Designing a minibinder for a Streptomyces helix-turn-helix protein

The target is a helix-turn-helix protein from Streptomyces, or possibly one domain of it. Its binding site is mostly helical and rich in aliphatic side chains, with a few charged and polar ones.

Target sequence: MSDINLWDRESWDAIRRARGIGYAEIAEATGITYKAVTKWFYGERTPSLRSQILMAKVLNIPLAEALKNITDPAVRSAIRSVIL

Starting binder, 64 residues: MSEEERREARLSGLRILRRIIDEFEREWGLDPGASESPATEERQRRAFERLRRGADRKLERLSA

This is the structural model for those sequences.
């Protein structure tokens, strides 16, 4: 359960901007400092899975859409078997 | 790869997917006051439940 990545930094940042959501709102929702949130979006740090899930909630990104970012082959196969 | 290796890979992927669904359900909560759009929150909750039921069904079949 190590390297699951639900987010895509560039696309989620674009969604954040399009929806008028500031880093402060993400920090509040995730319980992480404003400074740490900026480091996520600048590519200096990677958010935990929990933080990514909380960001998806703030950004109103549906679970099904976030699942498209996962590249692990076993998980991709599982998603296809459940959704299709 | 052997048949058992394929089965283990499918079980592994389903277990990871189930955990992601559980984490989403827990963190997204069903708190009515947390969203700007109640309709949007309801759609996402239904999507959770559909995915969770599907994953649970597949896990049950493969683990039987």
């Amino acid at each position: 359960m190590s390297d699951i990545n639900l987010w895509d930094r560039e696309s989620w940042d674009a969604i954040r901007r399009a929806r008028g959501i500031g880093y402060a709102e993400i920090a509040e929702a995730t319980g992480i400092t404003y400074k740490a949130v900026t480091k996520w979006f600048y590519g200096e740090r990677t958010p935990s899975l929990r933080s990514q899930i909380l960001m998806a909630k703030v950004l109103n990104i549906p679970l099904a859409e976030a699942l498209k970012n996962i590249t692990d082959p076993a998980v991709r196969s599982a998603i296809r078997s459940v959704i299709l | 790869m052997s048949e058992e290796e394929r089965r283990e890979a499918r079980l592994s992927g389903l277990r990871i997917l189930r955990r992601i669904i559980d984490e989403f359900e827990r963190e997204w909560g069903l708190d009515p006051g947390a969203s700007e759009s109640p309709a949007t929150e309801e759609r996402q909750r239904r999507a959770f439940e559909r995915l969770r039921r599907g994953a649970d069904r597949k896990l049950e079949r493969l683990s039987a």

The binder's first helix lays Leu14, Ile16, Leu17, Ile20, Phe24 and Trp28 across target residues including Ile4, Leu6, Ile53, Leu63 and Ala78. Its second helix reaches target Asn60, Leu63, Ser81 and Ile83. All structures and shifts in binding here are computed predictions, unconfirmed by experiment. Each step changes the working design, meaning the best binder so far.

Problem 1. What do I16Y and I20M, both in the first helix, do to binding?

Solution. They are predicted to weaken it. Binder Ile16 rests on target Ile4 and Val75, and binder Ile20 on target Ile4 and Leu6. The variant cannot be placed reliably. Compact branched side chains may suit this patch better, and both isoleucines stay.

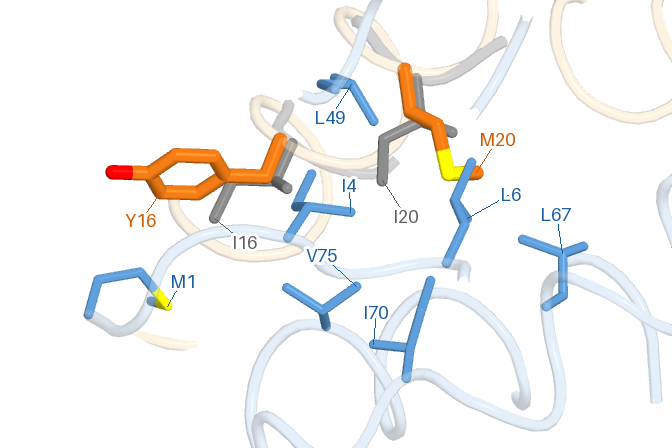
I16Y and I20M near target Ile4, Leu6 and Val75, with old side chains gray, new ones orange and target residues blue. Throughout, dashed lines are the polar contacts of just the one model drawn; the text follows the consensus of the predictions, so the two can differ.

Problem 2. How does the first helix take R19F with I21A?

Solution. Predicted affinity holds about level. Binder Arg19 only grazes target Met1, whereas phenylalanine settles on target Leu49. Binder Ile21 gives up a marginal contact with target Leu63. Losses elsewhere, including binder Leu17 against target Leu67, may offset the new packing. Neither change is kept.

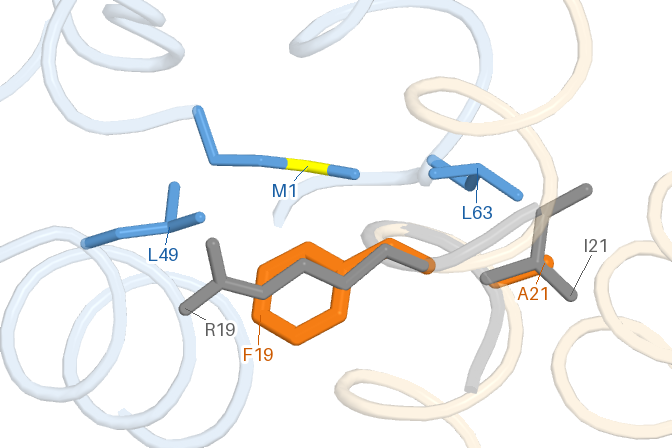
R19F and I21A with target Met1, Leu49 and Leu63.

Problem 3. What follows from F24L and R26M in the same helix?

Solution. The modelled interface deteriorates, and the pair is dropped. Methionine removes a positive charge close to target Arg50, which ought to help. But binder Phe24 spans target Leu6, Ile53, Ala56 and Leu63, a hydrophobic space that leucine may underfill. With no dependable structure for the variant, this remains an inference.

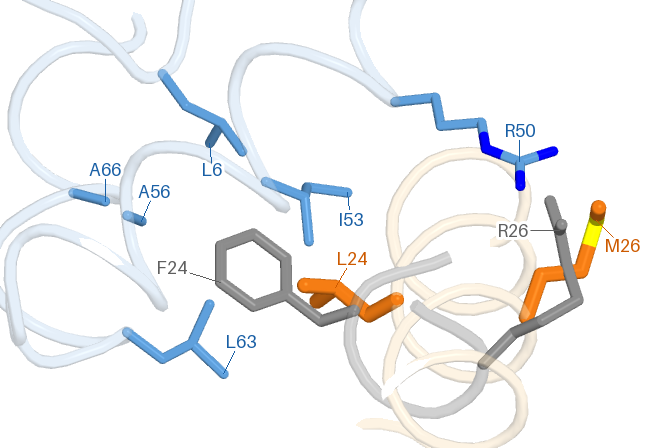
F24L and R26M among target Leu6, Arg50, Ile53 and Leu63.

Problem 4. How does F24I fare with K58S in the second helix?

Solution. Predicted affinity falls, and no clear binding arrangement emerges. Isoleucine lacks the broad ring of binder Phe24, while serine may be too short to reach target Ser81 as binder Lys58 does. Either could matter, and both changes are discarded.

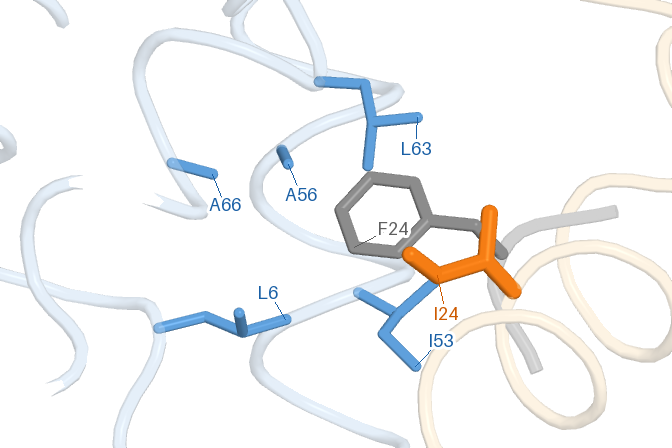
F24I beside target Leu6, Ile53, Ala56 and Leu63.

Problem 5. What happens with F24Y and W28K in the first helix?

Solution. The pair is predicted to diminish binding and is set aside. Binder Trp28 covers target Ala56, Lys57 and Ile61 and hydrogen-bonds to the backbone of target Ile53. The variant's placement is uncertain, but lysine might repel target Lys57, and tyrosine might push a hydroxyl into nonpolar surroundings.

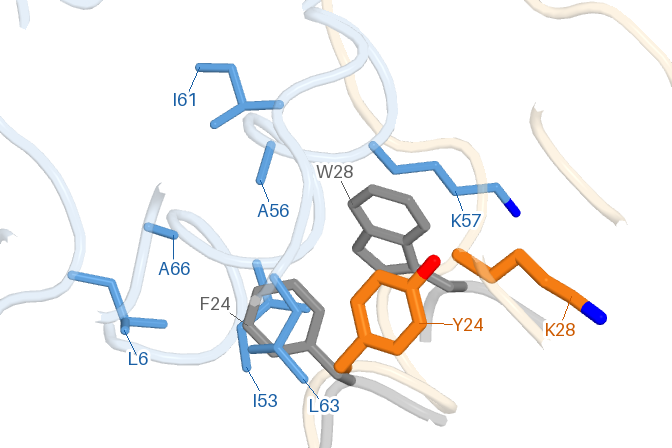
F24Y and W28K laid onto the earlier design's pose, near target Ile53, Lys57 and Leu63.

Problem 6. What does A55T do alone in the second helix?

Solution. It is predicted to strengthen binding and enters the working design. Threonine adds a methyl and a hydroxyl, yet like alanine it only brushes target Val82, and binder Leu17 loses its packing on that valine. The contacts do not explain the gain.

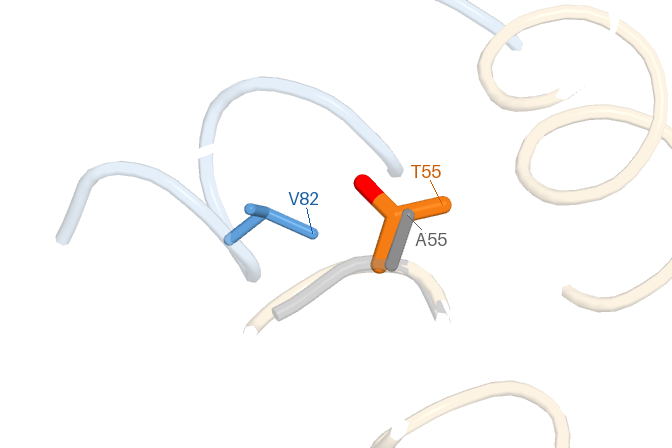
A55T next to target Val82.

Problem 7. How do G13A and L14K, early in the first helix, affect binding?

Solution. Predicted affinity falls sharply, so neither is kept. Binder Gly13 skims target Ala74, Val75 and Ala78, and binder Leu14 leans on that same Ala78. The new contacts cannot be determined. An added methyl may crowd this close approach, or lysine may spoil a hydrophobic contact.

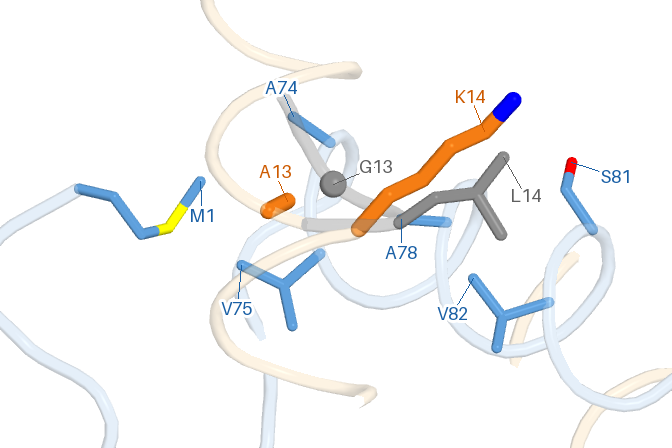
G13A and L14K facing target Ala74, Val75 and Ala78.

Problem 8. What comes of E23M in the first helix with A47E in the second?

Solution. The modelled interface improves, and both carry forward. Binder Glu23 touches only target Ile53, whereas methionine also lies along target Leu49 and Arg50. Binder Glu47 just reaches target Ala64, where alanine had no lasting contact, and binder Trp28 picks up target Ile61. Methionine's wider nonpolar packing is a plausible cause, though this step does not isolate it.

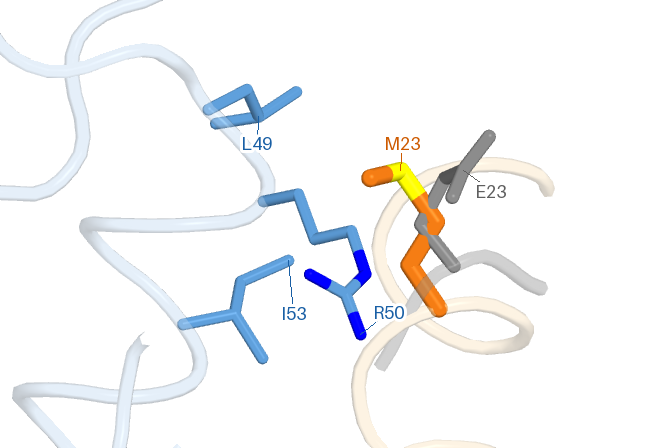
E23M with target Leu49, Arg50 and Ile53.

Problem 9. What is the effect of E36L in the loop and G54K in the second helix?

Solution. They are predicted to weaken binding and are dropped. Binder Glu36 touches and hydrogen-bonds to target Asn60, while leucine, with no polar group, makes no stable contact. Binder Lys54 reaches target Val82 more fully than glycine, but binder Ile20 and Met23 lose target Leu6 and Arg50 respectively, suggesting a shifted fit.

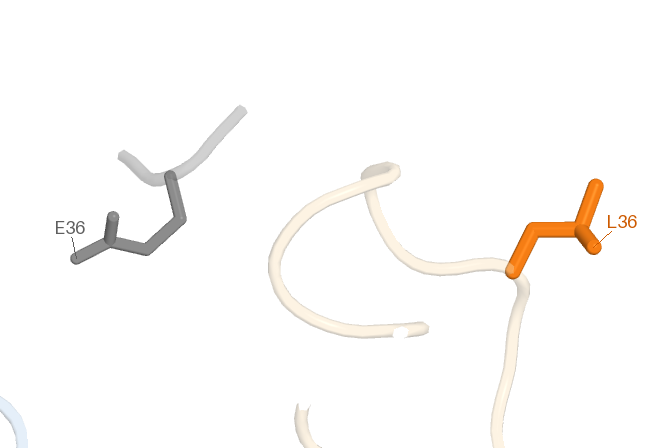
E36L, with the old binder laid onto the new pose and no target residue close enough to draw.

Problem 10. How do F24Y and W28K behave now that the binder carries Met23, Glu47 and Thr55?

Solution. Predicted affinity falls steeply, and the working design stands. Binder Phe24 holds its hydrophobic patch beforehand, and binder Trp28 now also touches target Pro62. The variant again has no trustworthy placement, perhaps because it brings a hydroxyl and a charge onto largely nonpolar surface.

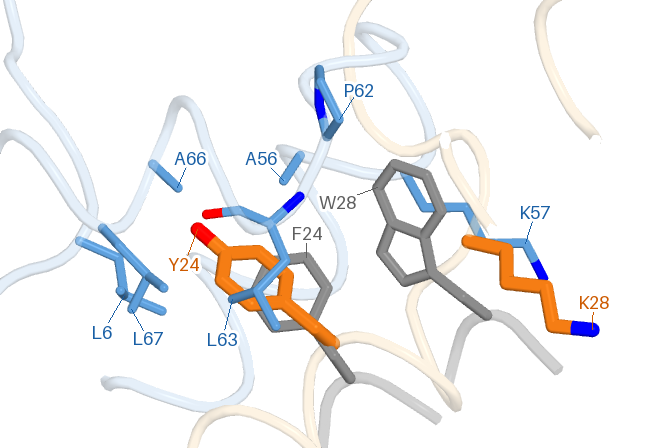
F24Y and W28K laid onto the earlier design's pose, beside target Lys57, Pro62 and Leu63.

Problem 11. What do the loop changes G33N and E36Y produce?

Solution. The modelled interface deteriorates, so both are discarded. Binder Asn33 loses glycine's faint touch on target Asn60. Binder Tyr36 still lies against that asparagine but hydrogen-bonds to the backbone of target Lys57 instead. Its bulk may disturb neighbours: binder Trp28 loses its bond to target Ile53 and its contact with Ile61, and binder Gln44 leaves target Pro62.

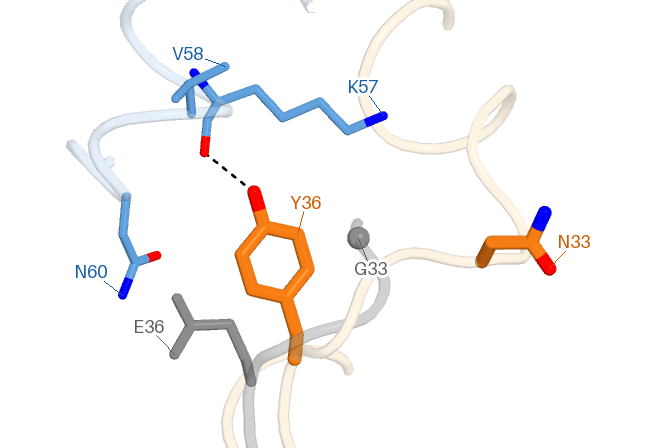
G33N and E36Y near target Lys57 and Asn60, with the old binder laid onto the new pose.

Problem 12. How does W28V in the first helix combine with L51E in the second?

Solution. The pair is predicted to diminish binding greatly and is not kept. Binder Leu51 sits against target Leu63 and Leu67, where burying a carboxylate would probably be costly. Valine also removes the large ring of binder Trp28. No reliable complex results, and this step alone cannot separate the two effects.

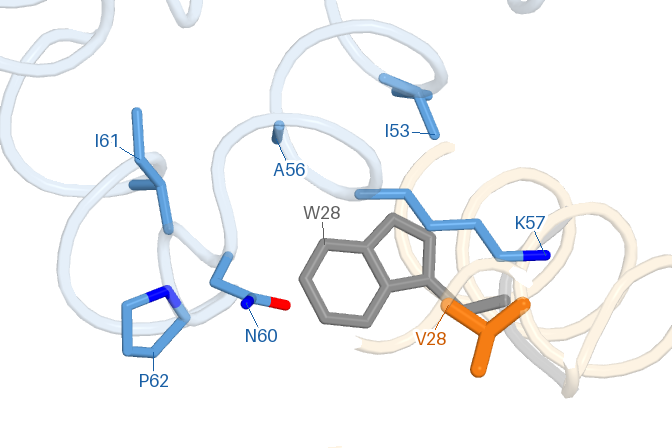
W28V near target Ile53, Ala56, Lys57 and Ile61.

Problem 13. What about P32I in the loop with L51F in the second helix?

Solution. Together they are predicted to boost binding, and both join the working design. Binder Phe51 keeps leucine's contacts with target Leu63 and Leu67 and extends to Ala64, Val82 and Ile83. Binder Ile32 loses proline's light touch on target Asn60. The ring's fuller packing is the likelier cause, apparently outweighing the loss of binder Phe24's contact with target Leu6 and binder Glu36's hydrogen bond to target Asn60.

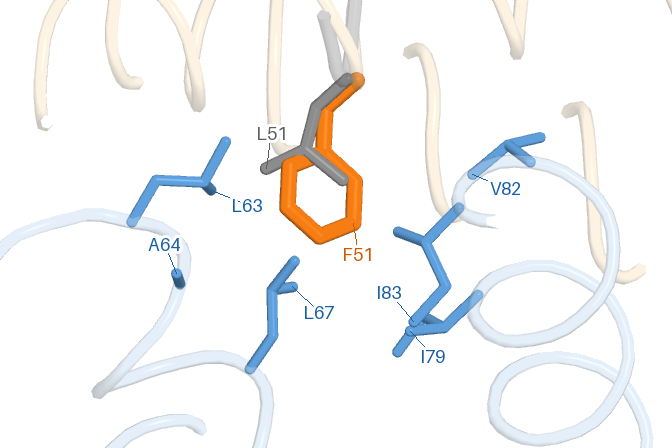
L51F among target Leu63, Ala64, Leu67, Val82 and Ile83.

Problem 14. How does the second helix respond to Q44Y and G54K?

Solution. The modelled interface deteriorates severely, and neither stays. Binder Tyr44 meets target Pro62 as glutamine does, binder Lys54 presses on target Val82, and binder Glu47 loses target Ala64. These modest shifts do not explain so large a fall. G54K also features in step 9, which casts suspicion on it without isolating it.

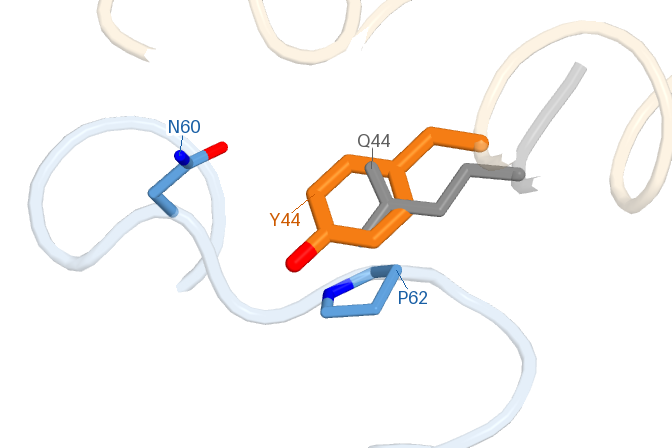
Q44Y beside target Asn60 and Pro62.

Problem 15. What results from G13Q and L14P in the first helix?

Solution. Binding is predicted to weaken greatly, so the pair is dropped. The variant finds no convincing position. Glutamine may not fit where binder Gly13 approaches target Ala74, Val75 and Ala78, and proline may distort the helix while sacrificing leucine's packing.

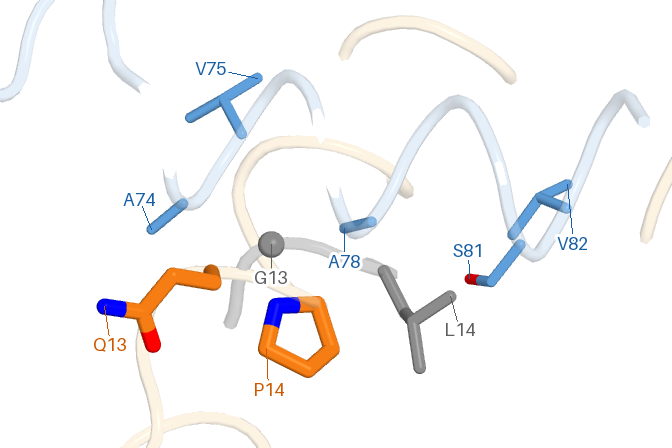
G13Q and L14P opposite target Ala74, Val75 and Ala78.

Problem 16. What do E27D in the first helix and D31Q in the loop do?

Solution. Predicted affinity falls a long way, and both are rejected. Binder Asp27 keeps the salt bridge to target Arg50 but loses glutamate's packing on target Arg50 and Ile53, resting on Leu54 and Lys57. Neutral binder Gln31 still touches target Lys57 without aspartate's salt bridge. Shorter reach, lost charge or both may be responsible.

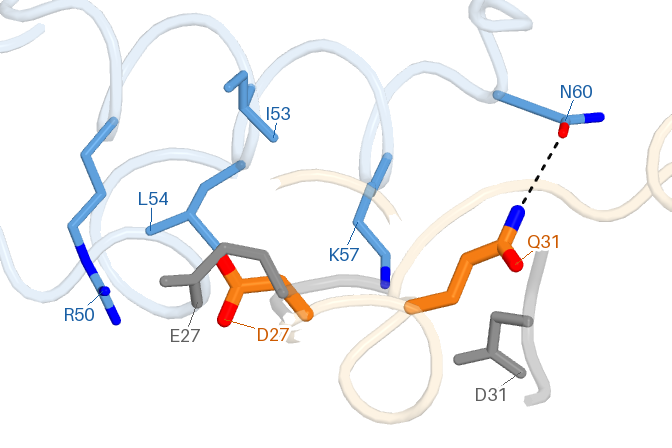
E27D and D31Q with target Arg50, Ile53, Leu54 and Lys57.

Problem 17. How does W28V fare alongside R46A in the second helix?

Solution. Predicted affinity is essentially unchanged, and the working design stays. Binder Val28 still touches target Lys57 but loses target Ala56, Ile61 and the hydrogen bond to Ile53. Binder Phe24 picks up target Ala56, perhaps compensating, and binder position 46 has no regular contact either way. Tryptophan appears replaceable here, which points to L51E in step 12, although the surrounding sequence differs.

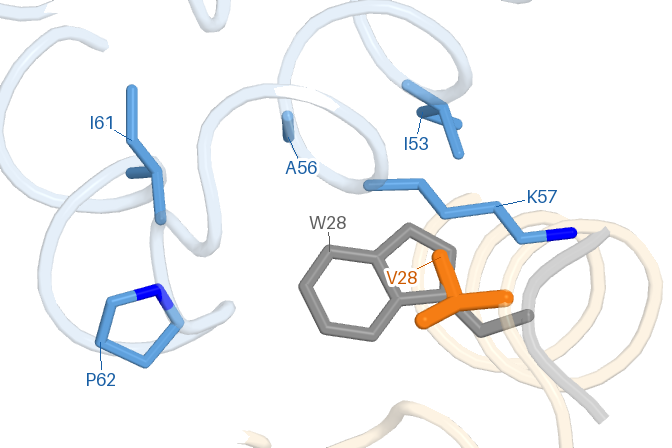
W28V beside target Ala56, Lys57, Ile61 and Pro62.

The best design comes from step 13. It carries E23M, P32I, A47E, L51F and A55T, has a confidently modelled interface, and is predicted to bind far better than the start.

Final sequence: MSEEERREARLSGLRILRRIIDMFEREWGLDIGASESPATEERQRREFERFRRGTDRKLERLSA

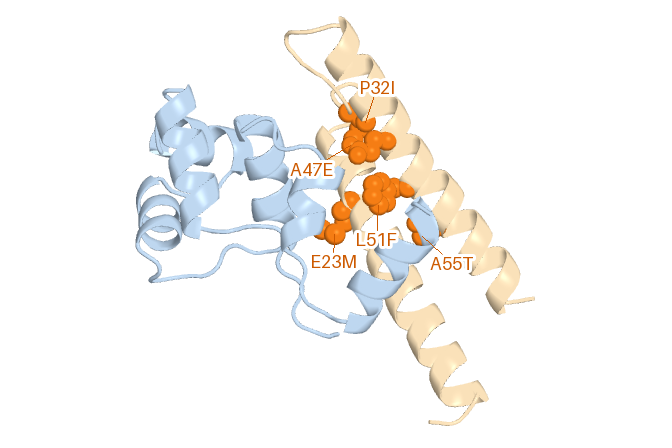
The whole final complex, with the target pale blue, the binder pale orange and side chains that differ from the start as orange spheres.

The predictions favor a broad hydrophobic face on the binder. Aliphatic Leu14, Ile16, Leu17 and Ile20 cover the target from Ile4 and Leu6 across to Ala78 and Ile79. Binder Met23 supplies a long nonpolar chain for target Leu49 and Ile53, while phenylalanines at binder positions 24 and 51 flank target Leu63. Acidic binder Glu27 and Asp31 pair with target Arg50 and Lys57. Threonine is favored over alanine at binder position 55, and position 28 can hold tryptophan or, in at least one setting, valine.

The warnings come from paired changes and are therefore tentative. On the binder, the predictions disfavor replacing Gly13 and Leu14, Ile16 and Ile20, or Phe24. They also count against lysine at 28 or 54, glutamate at 51, tyrosine at 44, leucine or tyrosine at 36, and shortening Glu27 while neutralizing Asp31.